# Editing a nanobody against a DUF6538 domain-containing protein

The target, a DUF6538 domain-containing protein from Sphingomonadaceae: MLKMRLMTHVRRSSDGGFEVRIVVPPDLQSTVGKANLTKRLGRLSMLEANRRAAPVICHFQRVLEQARAGCDDVGPPAQTALPMSRGQT

The starting nanobody, numbered sequentially rather than by an antibody scheme: QVKLEESGGGLVQAGRSLRLSCAASEHTGLLQYMGWFRQAPGKERESVAVIDAILEETSYADSVKGRFTISRDNAKKTLYLQMNSLKPEDTAVYYCAAESVLSNGFDSWGQGTQVTVSS

This is the structural model for those sequences.
Amino acid sequence: MLKMRLMTHVRRSSDGGFEVRIVVPPDLQSTVGKANLTKRLGRLSMLEANRRAAPVICHFQRVLEQARAGCDDVGPPAQTALPMSRGQT
Amino acid sequence: QVKLEESGGGLVQAGRSLRLSCAASEHTGLLQYMGWFRQAPGKERESVAVIDAILEETSYADSVKGRFTISRDNAKKTLYLQMNSLKPEDTAVYYCAAESVLSNGFDSWGQGTQVTVSS
């Protein structure tokens, strides 16, 4: 008998679909600028949700790993101005 | 932010094809979306085609469906837009854009490449 379970980091959403949600560790939240990384997977079966989630989870974990390595980087990012209007921030 | 550089624009007759390329610098592993946008004179910039950089799913504006195809190379560093059956109304400056997982919306933009379609 096979018992289907959602993978770690996969949760149901209020609209009846699924999403990936990974909490950003507190020591990285200032670097990342977010408390969570999230991505909606759509309204799918549990099996399909787990399958779509796998590459998303892997990608988010790589993002967090790169953010942790970047905590030792003190240089500001380079920027190129767009030819169109810029919002004031 | 990812540095983006478009190429492949030019003057082309209606009914013909053109392929745009966008070279992405480092940090493509942080991307959630890449896309092509365009802006014709006197009009607002509009989305043309977007690819989900994680799931590799694509979406298109209705006006280009069936004529344009967005894709990426195997190294995920170059974004393409194949534009077939070009029409004069496709005339615009075309922009490559990217959205990182760390941003809220498209936060990296190229300088644009002009596409002019003559009848």

None of these binders has been made or tested; all structures and outcomes are computed.

## Leu31 to Ile

Does changing Leu31 to Ile in CDR1 give a tighter or a looser predicted binder?

Result: Looser. Leu31 hydrogen bonds through its backbone to the target's His59, and with Ile the complex cannot be modelled reliably. Ile branches right beside the backbone, which may disturb that bond. The starting design stays.

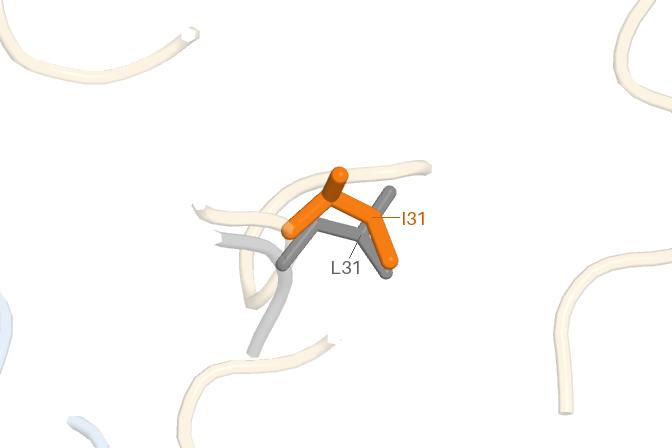
Leu31 to Ile, with no target residue near enough to draw; close-ups show old side chains in gray, new ones in orange and target residues in blue. The close-ups each come from a single predicted structure, whose polar contacts are dashed; the text counts only contacts that most of the models share.

## Leu55 to Val

Is it true that changing Leu55 to Val in CDR2 weakens predicted binding?

Result: Yes, it does. Leu55 rests against the target's Lys39 and Val56. The shorter Val may not reach them as well, though its binding arrangement is too uncertain to tell. Leu stays.

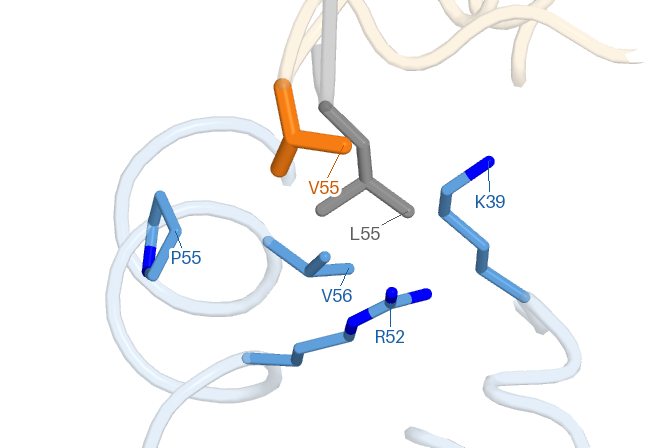
Leu55 to Val, with the target's Lys39, Arg52, Pro55 and Val56.

## Ile54 to Leu

Is the candidate with Ile54 to Leu, in CDR2, predicted to bind more strongly?

Result: No, far more weakly. Ile54 nestles between the target's strand residue Lys39 and helix residues Pro55, Val56 and His59. Leu, the same size but differently branched, yields no dependable model, suggesting that shape matters here. The edit is dropped.

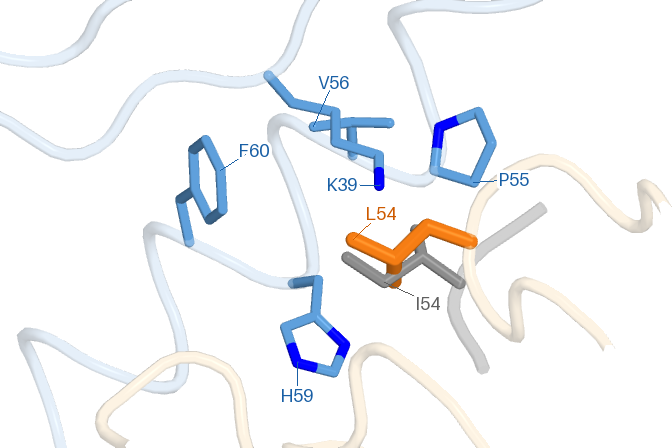
Ile54 to Leu, with the target's Lys39, Pro55, Val56, His59 and Phe60.

## Ile54 to Met

Say we change Ile54 to Met. Gain, loss or no real change in predicted binding?

Result: Loss, though smaller than with Leu. The docking is again uncertain. Flexible Met might adapt somewhat to the space between strand and helix, but neither replacement matches the compact Ile, which stays.

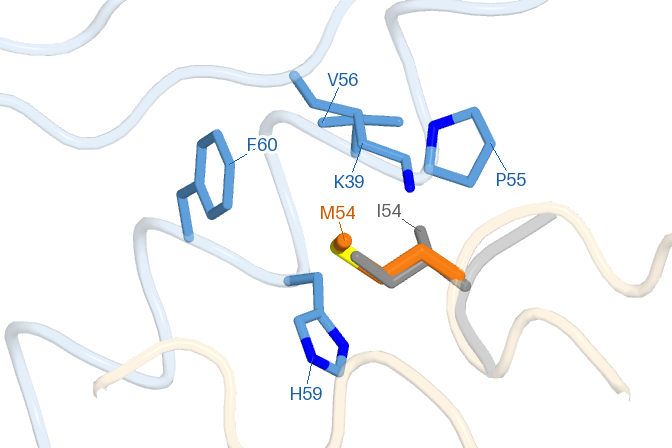
Ile54 to Met, with the target's Lys39, Pro55, Val56, His59 and Phe60.

## Tyr33 to Trp

With Tyr33 changed to Trp in CDR1, would the modelled binder hold on more firmly?

Result: No, less firmly. Tyr33 hydrogen bonds to the target's Lys39. Trp is bulkier and lacks the hydroxyl that can accept a bond from lysine, which may be why no clear binding mode emerges. Tyr stays.

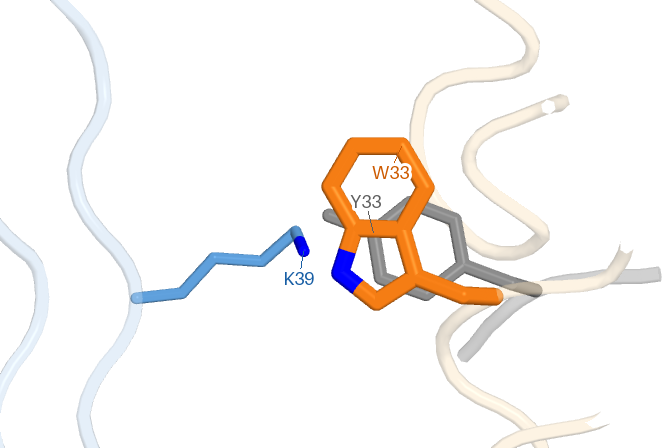
Tyr33 to Trp, with the target's Lys39.

## Leu55 to Ile

Does Leu55 to Ile make the binder stick better in the prediction?

Result: No, it makes binding much worse. The contacts with the target's Lys39 and Val56 give way to an unreliable model. Both Ile and Val branch closer to the backbone than Leu, so hydrophobicity alone seems insufficient. Leu stays.

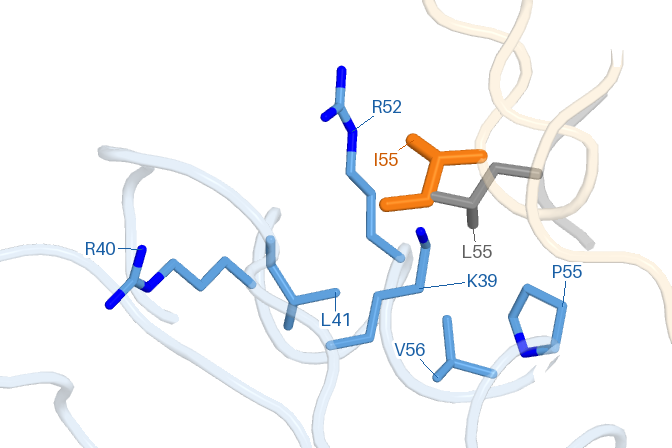
Leu55 to Ile, with target residues including Lys39, Arg52, Pro55 and Val56.

## Gln32 to Glu

Is the candidate with Gln32 to Glu, in CDR1, a tighter or a looser predicted binder?

Result: Tighter. Gln32 only grazes the target's Thr38 and Lys39. Glu lies against Lys39 and forms a salt bridge with it as the binder shifts position. Adding negative charge at nearly the same size probably explains the gain. This becomes the best design so far.

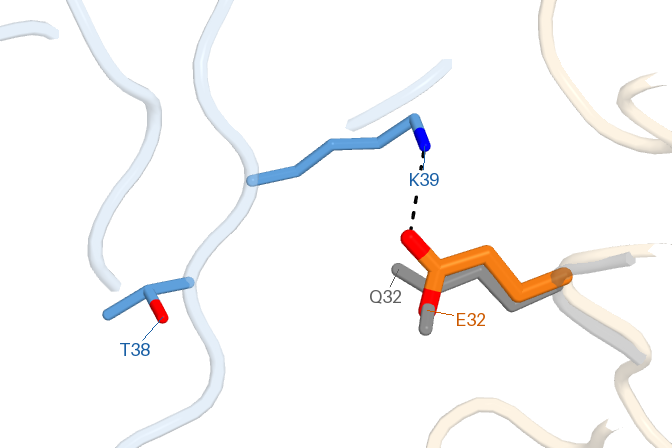
Gln32 to Glu, with the target's Thr38 and Lys39.

## Val101 to Pro

Is it true that Val101 to Pro, in CDR3, is predicted to bind more poorly than the best design so far?

Result: No, binding is comparable. Val101 touches the target's Leu37, Phe60 and Val63, and its backbone hydrogen bonds to Lys34. Pro keeps only Val63. The binder resettles, and its Glu32 replaces Leu31 in hydrogen bonding to the target's His59, perhaps offsetting the losses. Val stays.

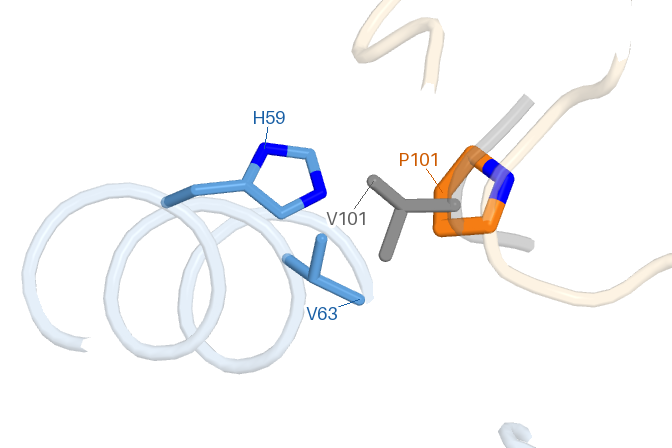
Val101 to Pro, with the target's His59 and Val63 and the old binder overlaid on the new pose.

## Val101 to Lys

Is the Val101 to Lys candidate predicted to bind more strongly?

Result: No, far more weakly, and its placement is uncertain. Lys would bring positive charge to the target's hydrophobic Leu37, Phe60 and Val63, close to Lys34. That likely clashes in a way the small, nonpolar Val and Pro do not. The edit is dropped.

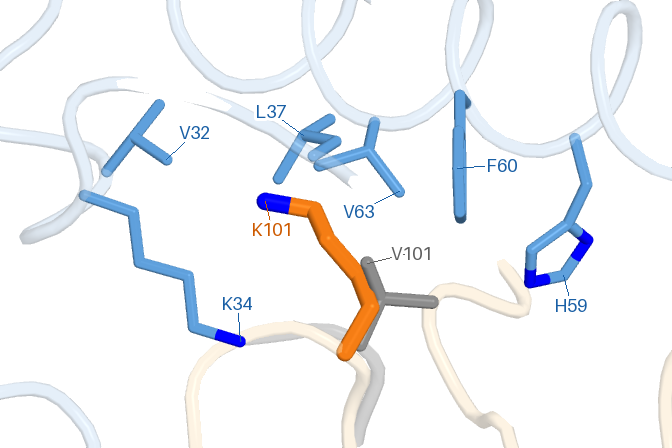
Val101 to Lys, overlaid on the earlier pose, with target residues including Lys34, Leu37, Phe60 and Val63.

## Tyr33 to Glu

Say we change Tyr33 to Glu. Gain, loss or no real change in predicted binding?

Result: A large loss, with no trustworthy model of the complex. Glu could in principle pair with the target's Lys39, but it is shorter than Tyr and would crowd the binder's acidic Glu32 and Asp52. Given the Trp result too, Tyr's ring and hydroxyl may both matter. Tyr stays.

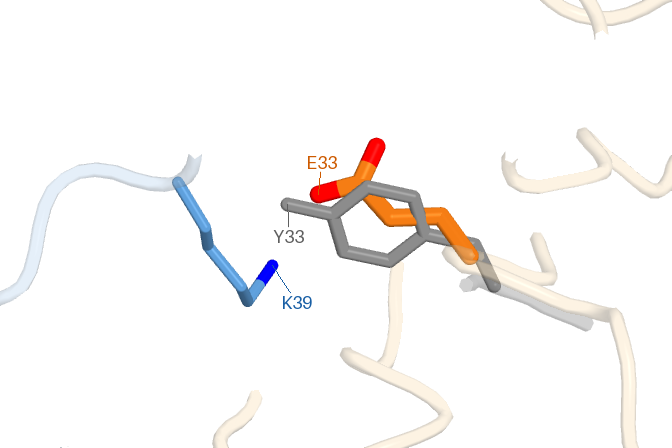
Tyr33 to Glu, with the target's Lys39.

## Asp107 to Ile

With Asp107 changed to Ile in CDR3, would the modelled binder hold on more firmly?

Result: No, less firmly. Neither residue makes lasting contact with the target, yet the binder moves and its Leu31 loses the backbone hydrogen bond to the target's His59. The effect looks indirect, perhaps through loop shape. Asp stays.

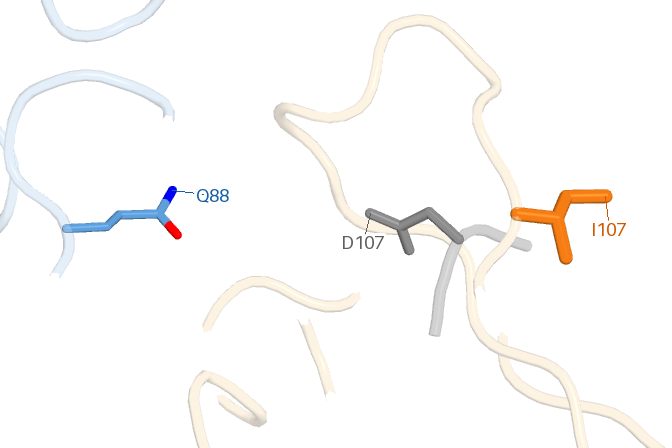
Asp107 to Ile, with the target's Gln88.

## Leu55 to Gly

Does Leu55 to Gly make the binder stick better in the prediction?

Result: No, it makes binding much worse. Leu55 now lies against the target's Arg52 as well as Lys39 and Val56. Gly has no side chain to cover that surface, and the model cannot place the binder with certainty. Leu stays, its length and shape apparently both needed.

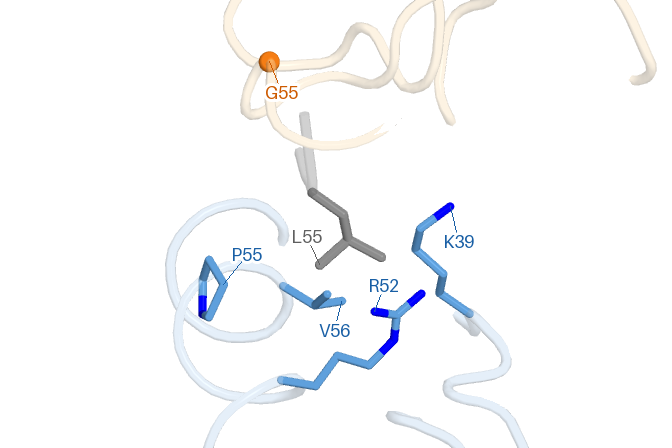
Leu55 to Gly, overlaid on the earlier pose, with the target's Lys39, Arg52, Pro55 and Val56.

## Glu32 to Tyr

Does Glu32 to Tyr give a tighter or a looser predicted binder?

Result: Much looser. Neutral, bulky Tyr cannot reproduce the salt bridge to the target's Lys39, and no reliable arrangement is found. With Gln also trailing Glu, this position seems to favor negative charge. Glu stays.

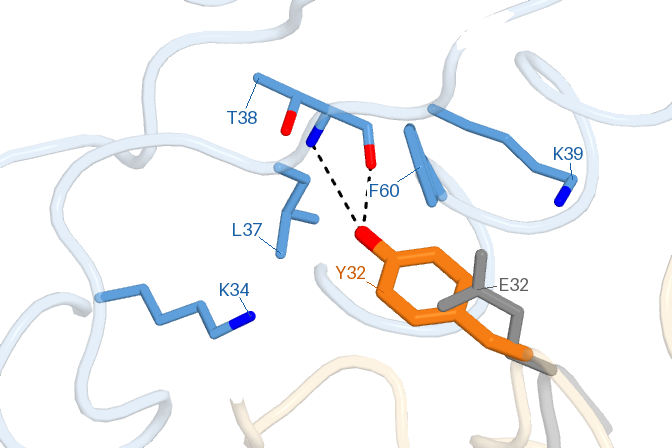
Glu32 to Tyr, with the target's Lys34, Leu37, Thr38, Lys39 and Phe60.

## Leu30 to Ile

Is it true that changing Leu30 to Ile in CDR1 weakens predicted binding?

Result: No, it strengthens it. Leu30 leans on Val63 and Gln66 in the target's helix, whereas Ile touches only Val63 after the binder repositions. The contacts do not explain the gain. Ile30 joins Glu32 in the best design so far.

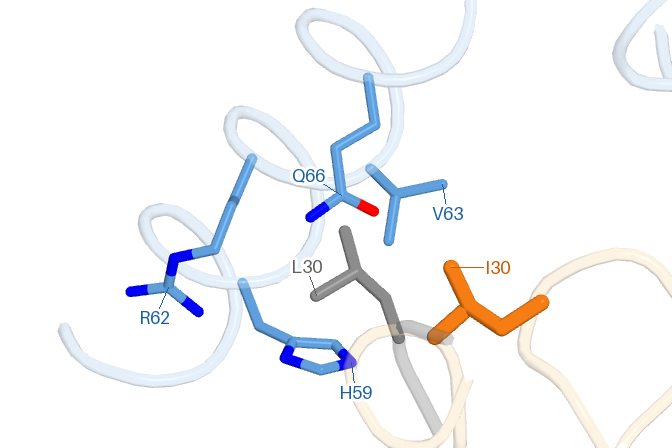
Leu30 to Ile, with the target's His59, Arg62, Val63 and Gln66.

## Glu57 to Asp

Is the candidate with Glu57 to Asp, in CDR2, predicted to bind more strongly?

Result: Yes, more strongly. Both acids form a salt bridge with the target's Arg52, though the binder sits differently with Asp. The shorter side chain may give up less freedom on pairing, but the contacts cannot confirm that. Asp57 is carried forward.

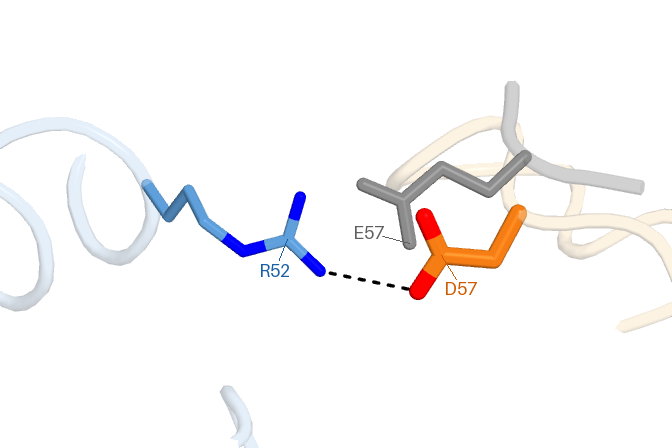
Glu57 to Asp, with the target's Arg52.

## Asp52 to Thr

Say we change Asp52 to Thr in CDR2. Gain, loss or no real change in predicted binding?

Result: A large loss. Asp52 forms a salt bridge with the target's Lys39, which uncharged Thr cannot do, and the docking becomes doubtful. The binder's Glu32 apparently cannot compensate. Asp stays.

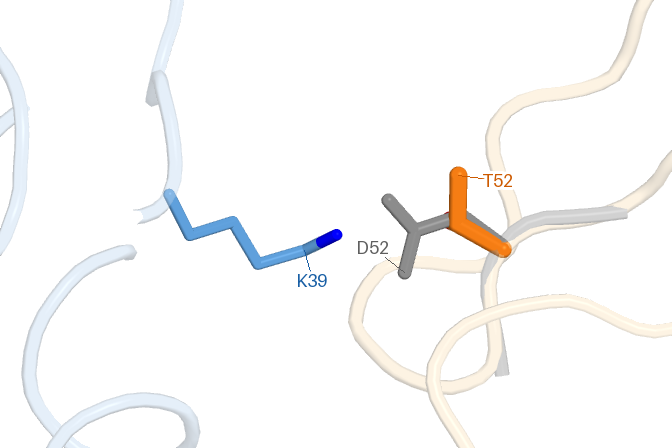
Asp52 to Thr, overlaid on the earlier pose, with the target's Lys39.

## Gly29 to Ile

With Gly29 changed to Ile in CDR1, would the modelled binder hold on more firmly?

Result: Yes, more firmly. Gly29's backbone hydrogen bonds to the target's His59, while Ile makes no persistent contact. Instead, the binder's Thr28 gains a backbone hydrogen bond to Gln66, and Ile30 settles against His59 and Arg62.

Meanwhile, the binder's Leu31 and Ser103 lose their backbone bonds to His59 and Lys34, respectively, and Val101 leaves Leu37. Replacing flexible Gly may reshape CDR1 enough to outweigh these losses. Ile29 is kept.

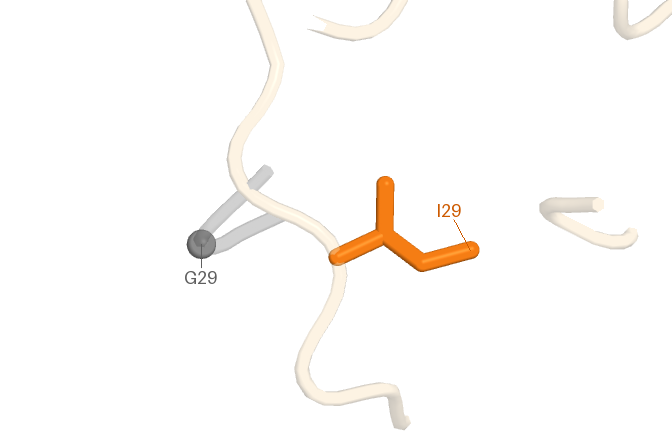
Gly29 to Ile, with the old binder overlaid on the new pose and no target residue near enough to draw.

## The final design

The best design overall combines Gly29 to Ile, Leu30 to Ile, Gln32 to Glu and Glu57 to Asp. It is predicted to bind far better than the start, with a confidently modelled interface.

Its sequence: QVKLEESGGGLVQAGRSLRLSCAASEHTIILEYMGWFRQAPGKERESVAVIDAILEDTSYADSVKGRFTISRDNAKKTLYLQMNSLKPEDTAVYYCAAESVLSNGFDSWGQGTQVTVSS

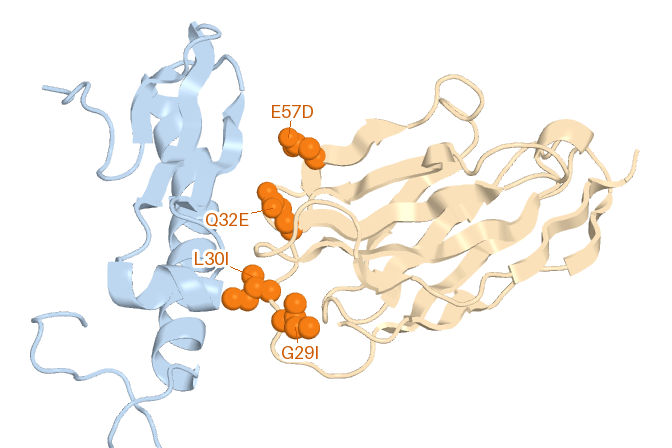
The final complex, with the target pale blue, the binder pale orange and the changed side chains as orange spheres.

## What this target wants

The predictions favor surrounding the target's Lys39 with acids at binder positions 32 and 52 and a hydrogen-bonding Tyr33. The target's Arg52 takes another acid at 57, preferably Asp.

They also favor precise hydrophobic shapes. The binder's Ile54 fits against Lys39, Pro55, Val56 and His59, and Leu55 against Lys39, Arg52 and Val56. Ile30 covers the helix from His59 to Gln66, possibly helped by Ile29, while Thr28's backbone bonds to Gln66. In CDR3, a small nonpolar residue suits position 101, where Val meets Phe60 and Val63 and bonds to Lys34, and Leu102 meets Val32 and Val63.

The predictions argue against removing the acids around Lys39, replacing Tyr33, putting Lys at 101, or assuming that similar hydrophobic residues are interchangeable at 31, 54 and 55. Even Asp107, with no steady target contact, is best left alone.